Q: One lysine on a helix of the target, small ribosomal subunit protein uS15, touches four side chains of the starting nanobody. Here are both chains.

Target: MYLDQKEKEDIFTKHGKGAKDTGSAEGQIALFTYRINHLTGHLKKNRKDYNTERSLVKLVGKRRSLLDYLTKKDVLRYRAIVKELGLRK

Starting nanobody: QVQLQESGGGLVQAGSSLRLACAATGSIFSKLILGWYRQAPGKQRGMVAIILRSGIAIYADSVKGRFTISRDNAKNTVYLQMNSLKPEDTATYYCHAAIPGKGFLAPNSPDYWGQGTQVTVSS

Computed backbone of the complex, before any changes:
């Protein structure tokens, strides 16, 4: 399965506040970004996989919600995580 | 304690390629989370690419399809292959390493930066 426990620990280490910081918005946004990139790459090779396409749309929505939350809570943190993950906008 | 040394920067024309290298010492290289960041004058430092211990990588939207991060654990080196370079890629490129922990660590989990290498892309 894409992103085992060790890989999730790495993501939260790099982008969150530690390997078990599952509650930070930055860590969750990073996790969704890794998953979105993976599914996007999959769909380029498997254009008719509609179940994966539906899952991708849901993940993009969840990440947008967290980004919107962060924009309202602390715009500097929003700008930092967008820059940290190389996201446009 | 990790020490990082970048190399491979330079002045190139648009459309050219460069390969950056970053050698690491002072820790077990295979346990490092590695990345490349860049900073243009007057701008905040931004992520270019990150590679996890497992080899899973992500890229900034602006470099996807043009840049490839890789790691060679036998040579204790992380690379950034930069193809189809654009003037917008002009920046100082920094190597970064983080050491993963198992629990909630202090907010300042150990991470390390190289001194940077300049990449200048002329039109």
């Amino acid at each position: 399965m894409y992103l085992d426990q060790k890989e999730k620990e790495d993501i939260f280490t790099k982008h969150g506040k530690g390997a078990k910081d599952t509650g930070s918005a930055e860590g969750q946004i990073a996790l969704f970004t890794y998953r979105i990139n993976h599914l996007t790459g999959h769909l380029k090779k498997n254009r008719k996989d509609y179940n994966t396409e539906r899952s991708l749309v849901k993940l993009v929505g969840k990440r947008r919600s967290l980004l919107d939350y962060l924009t309202k809570k602390d715009v500097l943190r929003y700008r930092a995580i967008v820059k940290e993950l190389g996201l446009r906008k | 304690q990790v020490q990082l040394q970048e190399s491979g920067g330079g002045l190139v024309q648009a459309g050219s390629s460069l390969r950056l290298a970053c050698a690491a010492t002072g820790s077990i290289f295979s346990k490092l989370i590695l990345g490349w960041y860049r900073q243009a004058p007057g701008k905040q430092r931004g992520m270019v690419a990150i590679i996890l211990r497992s080899g899973i990588a992500i890229y900034a939207d602006s470099v996807k399809g043009r840049f490839t991060i890789s790691r060679d654990n036998a040579k204790n080196t992380v690379y950034l292959q930069m193809n189809s370079l654009k003037p917008e890629d002009t920046a100082t490129y920094y190597c970064h390493a983080a050491i993963p922990g198992k629990g909630f660590l202090a907010p300042n989990s150990p991470d390390y930066w190289g001194q940077g290498t300049q990449v200048t892309v002329s039109s």

What surrounds that lysine?

A: It is Lys14, met by the binder's Ile33, Tyr37, Ile50 and His96. Nearby, the binder's CDR2 loop covers target Glu7, Asp10, Ile11 and Tyr34. Numbering runs sequentially along each chain, without an antibody scheme. All structures and outcomes here are computed predictions, untested by experiment.

Q: Real talk, are the binder changes Ile58Tyr and Leu105Trp bad news for predicted binding?

A: Yes, it suffers badly, and no reliable pose emerges. Ile58 in CDR2 rests against target Tyr34, while Leu105 in CDR3 has no steady partner. Either larger ring might crowd the interface.

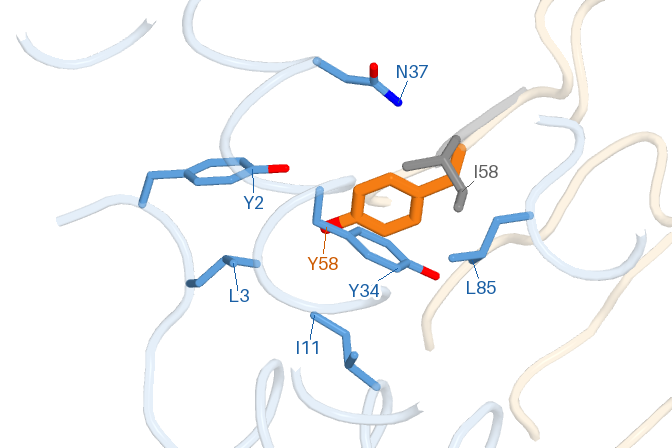
Ile58Tyr overlaid on the earlier pose near target Tyr34 and Asn37, with the old side chain gray, the new orange and target residues blue. In every panel, a dashed line is a polar contact in that particular model; only those that persist from model to model count as bonds in the text.

Q: Assuming a variant with Ile33Thr, Leu52Phe, Ile58Val and Phe104Trp were built, would it beat the start?

A: Probably not; it is predicted to fall far short, with no clear docking. Leu52 fits among target Glu7, Asp10, Ile11 and Tyr34, where a ring may be too bulky. Thinning the hydrophobic contacts of Ile33 in CDR1 and Ile58 could also hurt.

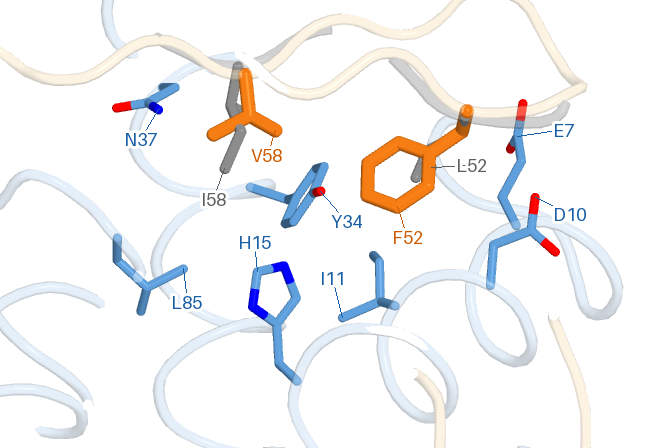
Leu52Phe and Ile58Val overlaid on the earlier pose near target Ile11 and Tyr34.

Q: True or false: Leu52Pro, Ile99Met, Pro100Glu and Gly101Ser strengthen predicted binding.

A: False; it gets much weaker, and the pose is uncertain. Proline could bend CDR2 and sacrifice leucine's packing. The three CDR3 residues only graze target Thr13, though Pro100 also brushes Asp10, which might repel a glutamate.

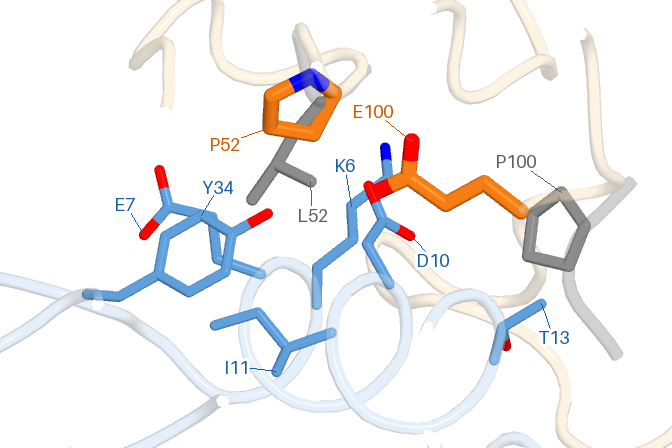
Leu52Pro and Pro100Glu overlaid on the earlier pose near target Asp10 and Thr13.

Q: Up, down, or flat: modelled binding after Ser54Arg, Ala98Val and Leu105Phe?

A: Sharply down, with no dependable pose. Ser54 hydrogen-bonds to target Glu7, and arginine may be too long there despite its complementary charge. Valine also adds bulk where Ala98 skims target Lys14.

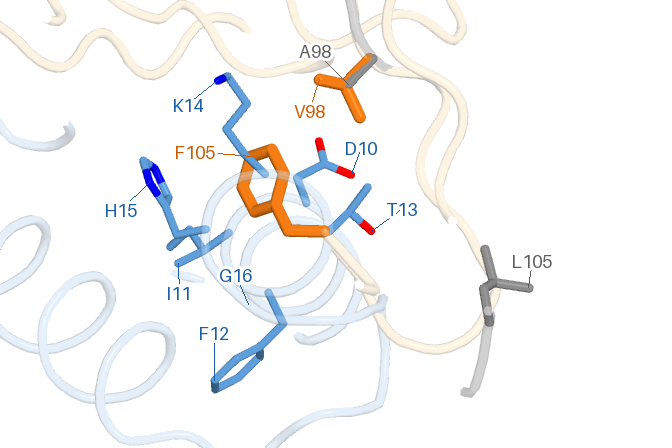
Leu105Phe and Ala98Val overlaid on the earlier pose near target Thr13, Lys14 and His15.

Q: Statement: Ser54Ile and Leu105Val would impair recognition of the target. True?

A: Not true; predicted recognition stays about level, but in a different pose. Ile54 gives up the hydrogen bond to target Glu7 and lightly touches Lys17 and Glu84, while Val105 brushes target Tyr34 and Asn37. The start remains the best design so far.

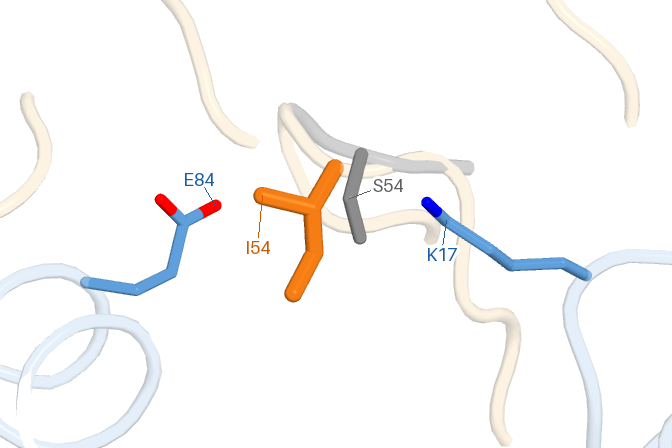
Ser54Ile near target Lys17 and Glu84, with the old binder laid onto the new pose.

Q: Is the variant with Ser54Asp and Phe104Tyr predicted to be the better binder?

A: No, predicted far worse, without a settled pose. Aspartate would put a negative charge beside target Glu7, while Phe104 has no steady contact to lose. No replacement for Ser54 has reproduced the starting pose, suggesting its small hydroxyl helps, though none comes alone.

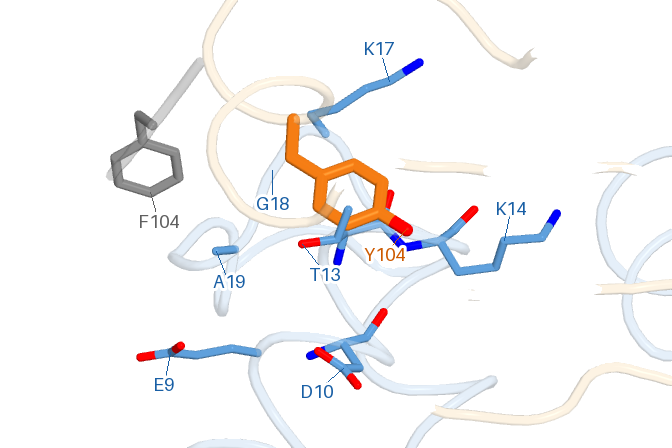
Phe104Tyr overlaid on the earlier pose near target Thr13 and Lys17.

Q: Are Ile33Val and His96Asp bad news in the predictions?

A: No, good news: predicted binding rises. His96, in CDR3, merely leans on target Lys14, whereas Asp96 forms a salt bridge with it. Val33 keeps target Asp10 but loses Thr13 and Lys14, so the charge pair is the likelier source of the gain. Both changes carry forward.

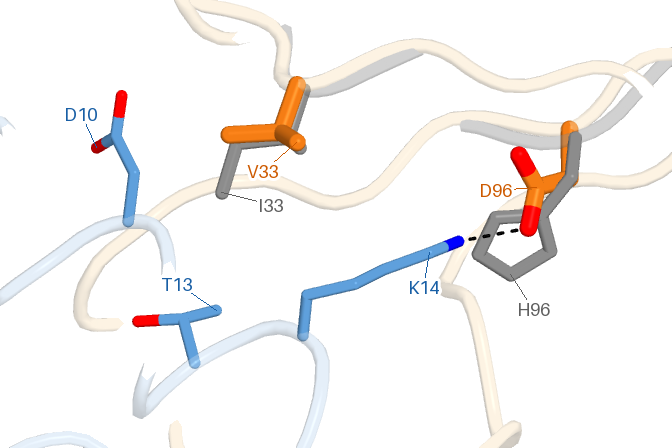
Ile33Val and His96Asp beside target Asp10, Thr13 and Lys14.

Q: Would adding Val33Trp, Arg53His, Asp96Glu and Leu105Glu beat the best design so far?

A: Probably not; it is expected to fall far short, and its placement is unresolved. Arg53 forms salt bridges with target Glu9 and Asp10, which a shorter, mostly neutral histidine would struggle to replace. Tryptophan may crowd target Asp10, and Glu96 keeps its charge but alters its reach.

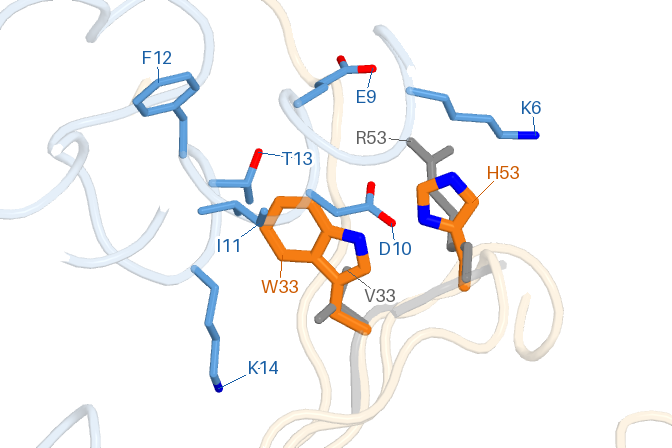
Arg53His and Val33Trp overlaid on the earlier pose near target Glu9 and Asp10.

Q: True or false: Asp96Tyr and Ala106Gln strengthen modelled binding.

A: False; it gets weaker, and the pose changes. The salt bridge to target Lys14 disappears, and Tyr96 finds no lasting partner. Position 106 trades a faint touch on target Gly16 for one on Asn37. That fits a preference for aspartate at 96.

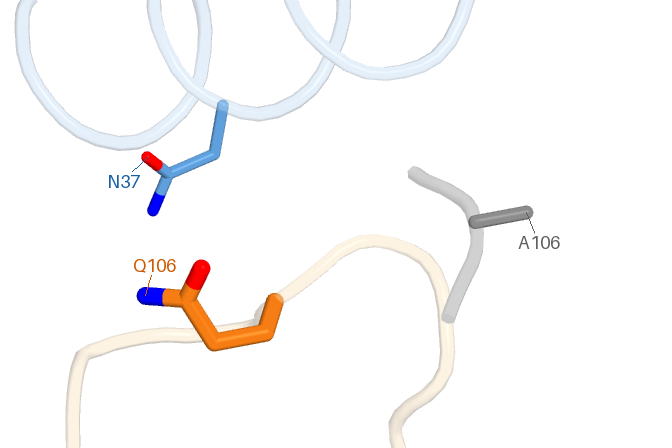
Ala106Gln near target Asn37, with the old binder laid onto the new pose.

Q: Which way does predicted binding go after Val33Thr, Leu52Ala, Ile56Met and Phe104Arg?

A: Far down, with no trustworthy pose. Alanine could leave a gap over target Ile11 and Tyr34, while methionine reshapes the neighbouring contact with Glu7 and Tyr34. Larger, smaller and more rigid residues at 52 have all accompanied losses, suggesting leucine's shape matters.

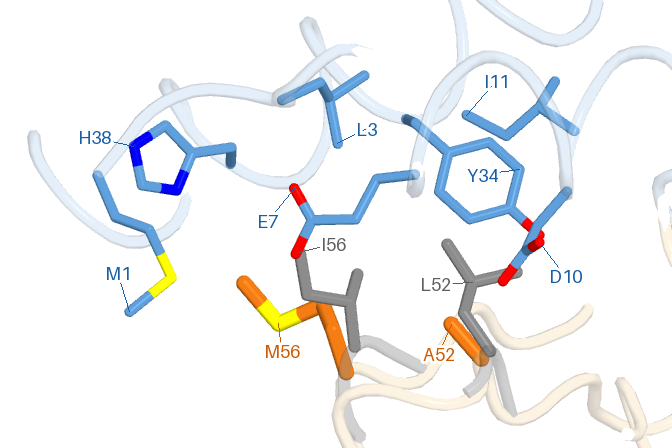
Ile56Met and Leu52Ala overlaid on the earlier pose near target Glu7, Ile11 and Tyr34.

Q: Ile50Pro, Ile56Val and Ile58Leu, all in CDR2, would impair recognition. True?

A: Not true; recognition is predicted to improve. Pro50 keeps target Lys14 and adds His15. Val56 trades target Glu7 for Tyr2 while holding Tyr34, and Leu58 reaches target Asn37 as well as Thr33 and Tyr34. These compact nonpolar side chains may fit the surface more closely, and all three carry forward.

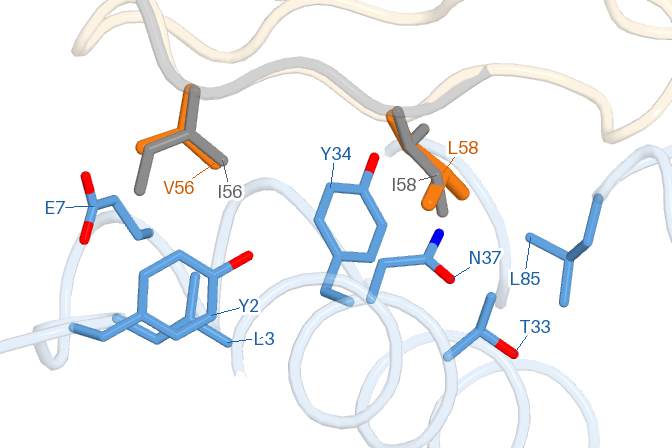
Ile56Val and Ile58Leu beside target Tyr2, Thr33, Tyr34 and Asn37.

Q: Is the variant with Ala98Ser and Gly101Ser predicted to bind better?

A: No, predicted much worse, with no convincing pose. Both original residues only skim target Thr13, and Gly101 also Glu9, so the contacts don't explain it. CDR3 may need glycine's backbone freedom.

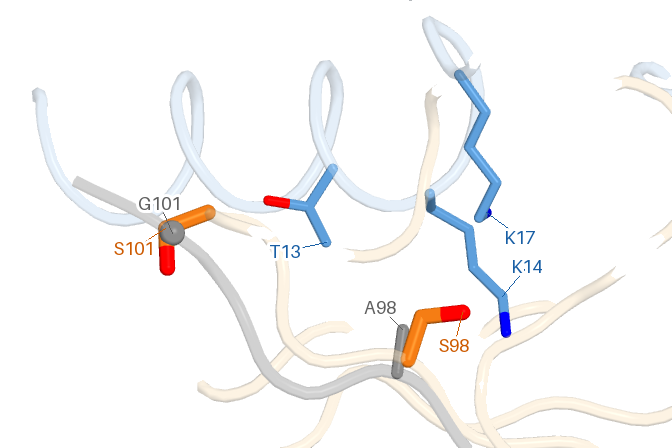
Gly101Ser and Ala98Ser overlaid on the earlier pose near target Thr13 and Lys14.

Q: Real talk, do Ala57Thr and Phe104Asn hurt predicted binding?

A: No, it rises. Phe104 lies against target Phe12, whereas Asn104 sits on Thr22 and hydrogen-bonds to it, including backbone to backbone. Thr57, like alanine, just grazes target Tyr34, and Val56 picks up Glu7. The new CDR3 anchor plausibly helps, and both changes stay.

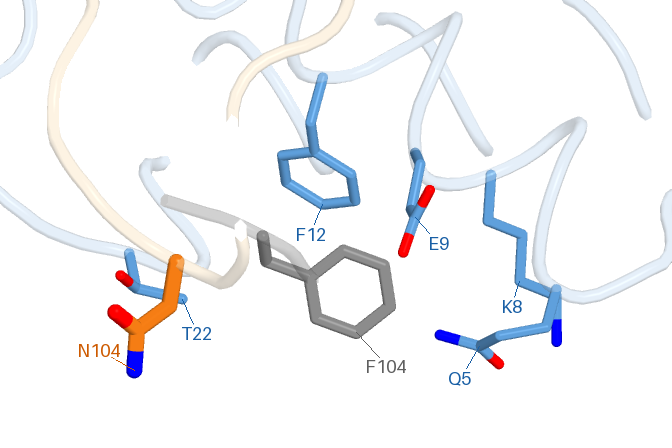
Phe104Asn beside target Phe12 and Thr22.

Q: Assuming Val33Ile, Pro50Ile, Pro100Ala and Leu105Gly were added, would that beat the best design so far?

A: Most likely, yes, in a shifted predicted pose. The restored Ile33 adds target Thr13 to Asp10 and Lys14, while Ile50 keeps Lys14 but drops His15. Ala100 makes the same faint contacts as proline. Gly105 swaps a brush with target Thr22 for a backbone hydrogen bond to Lys17.

The binder's Tyr37 and Asn108 gain hydrogen bonds to target Lys14, and Pro107 meets Glu26, although Arg53 loses its salt bridge to Glu9. A more flexible CDR3 may settle closer, but no single change can take the credit. All four carry forward.

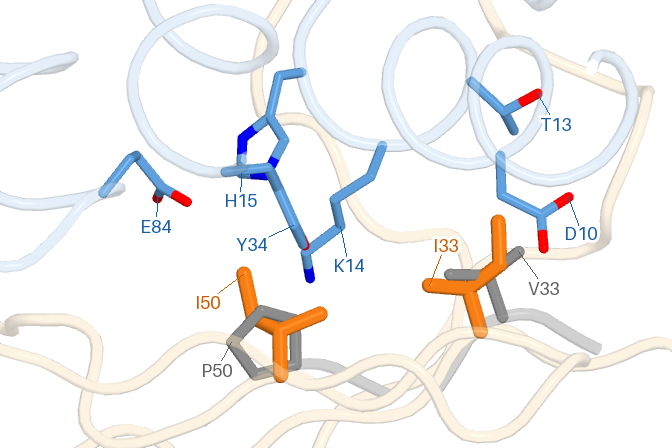
Pro50Ile and Val33Ile beside target Asp10, Thr13, Lys14 and His15.

Q: True or false: Asp96Tyr, Ala100Pro and Gly101Lys strengthen predicted binding.

A: False; it gets far weaker, and no firm pose remains. Tyrosine again removes the charge facing target Lys14. Gly101 hydrogen-bonds through its backbone to target Thr13, an arrangement that lysine or the adjacent proline could distort.

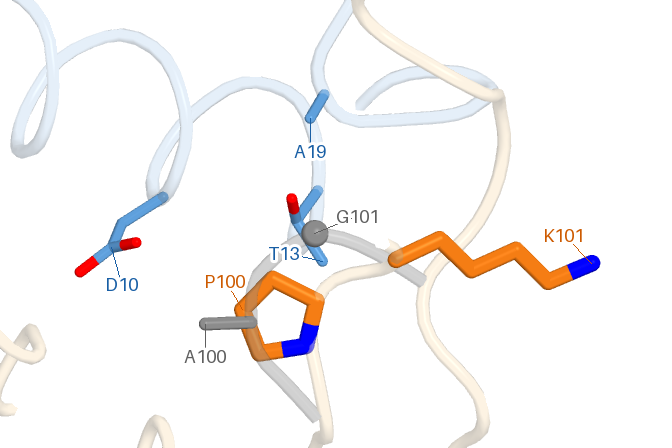
Ala100Pro and Gly101Lys overlaid on the earlier pose near target Asp10 and Thr13.

Q: Up, down, or flat: computed binding after Val56Leu and Tyr59Glu?

A: Down. Leu56 holds target Glu7 and Tyr34 but loses Tyr2, and Glu59 keeps only a light touch on Asn37, dropping Leu85. Thr57 gains a backbone hydrogen bond to target Asn37, but Asn108 loses its bonds to Lys14 and His15. Changes in CDR2 may thus unsettle CDR3.

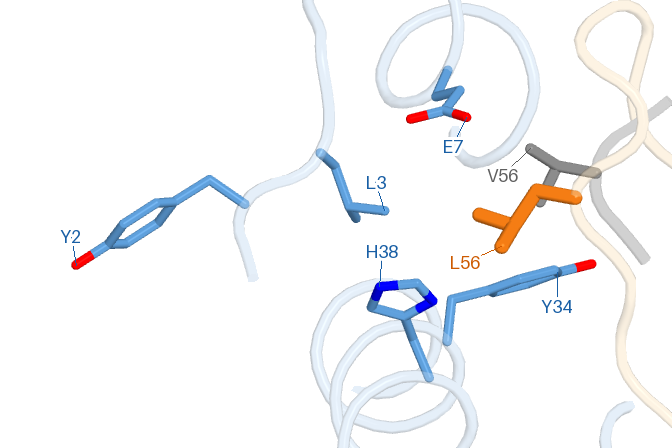
Val56Leu beside target Tyr2, Glu7 and Tyr34.

Q: Which design comes out best overall?

A: The variant that introduces Pro100Ala and Leu105Gly, which is predicted to bind far better than the start, with a confidently modelled interface. It also carries Ile56Val, Ala57Thr, Ile58Leu, His96Asp and Phe104Asn.

Final design: QVQLQESGGGLVQAGSSLRLACAATGSIFSKLILGWYRQAPGKQRGMVAIILRSGVTLYADSVKGRFTISRDNAKNTVYLQMNSLKPEDTATYYCDAAIAGKGNGAPNSPDYWGQGTQVTVSS

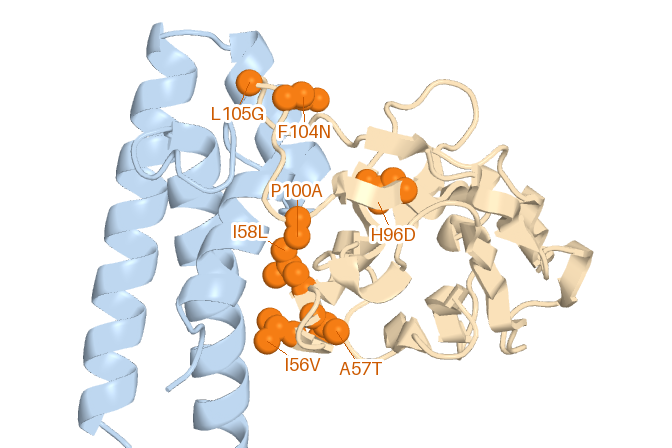
The final complex, with the target pale blue, the binder pale orange and side chains that differ from the start as orange spheres.

Q: What does this target want from a binder?

A: The predictions favor enclosing target Lys14 with an aspartate at binder position 96, hydrogen bonds from Tyr37 and Asn108, and nonpolar packing from Ile33 and Ile50. In CDR2, they favor modest aliphatic side chains, Leu52, Val56 and Leu58, around target Tyr34, with Arg53 pairing with target Asp10 and Ser54 bonding to Glu7.

In CDR3, glycines at 101 and 105 seem to suit backbone bonds to target Thr13 and Lys17. The framework's Met47, Ala60 and Asp61, never varied, hold the target's tail from Lys83 to Arg88.

The predictions discourage aromatic rings at 33, 52, 58, 96 and 105, charge at 54, and replacing Leu52 or Gly101. Because every variant combines changes, each single-position preference remains an inference.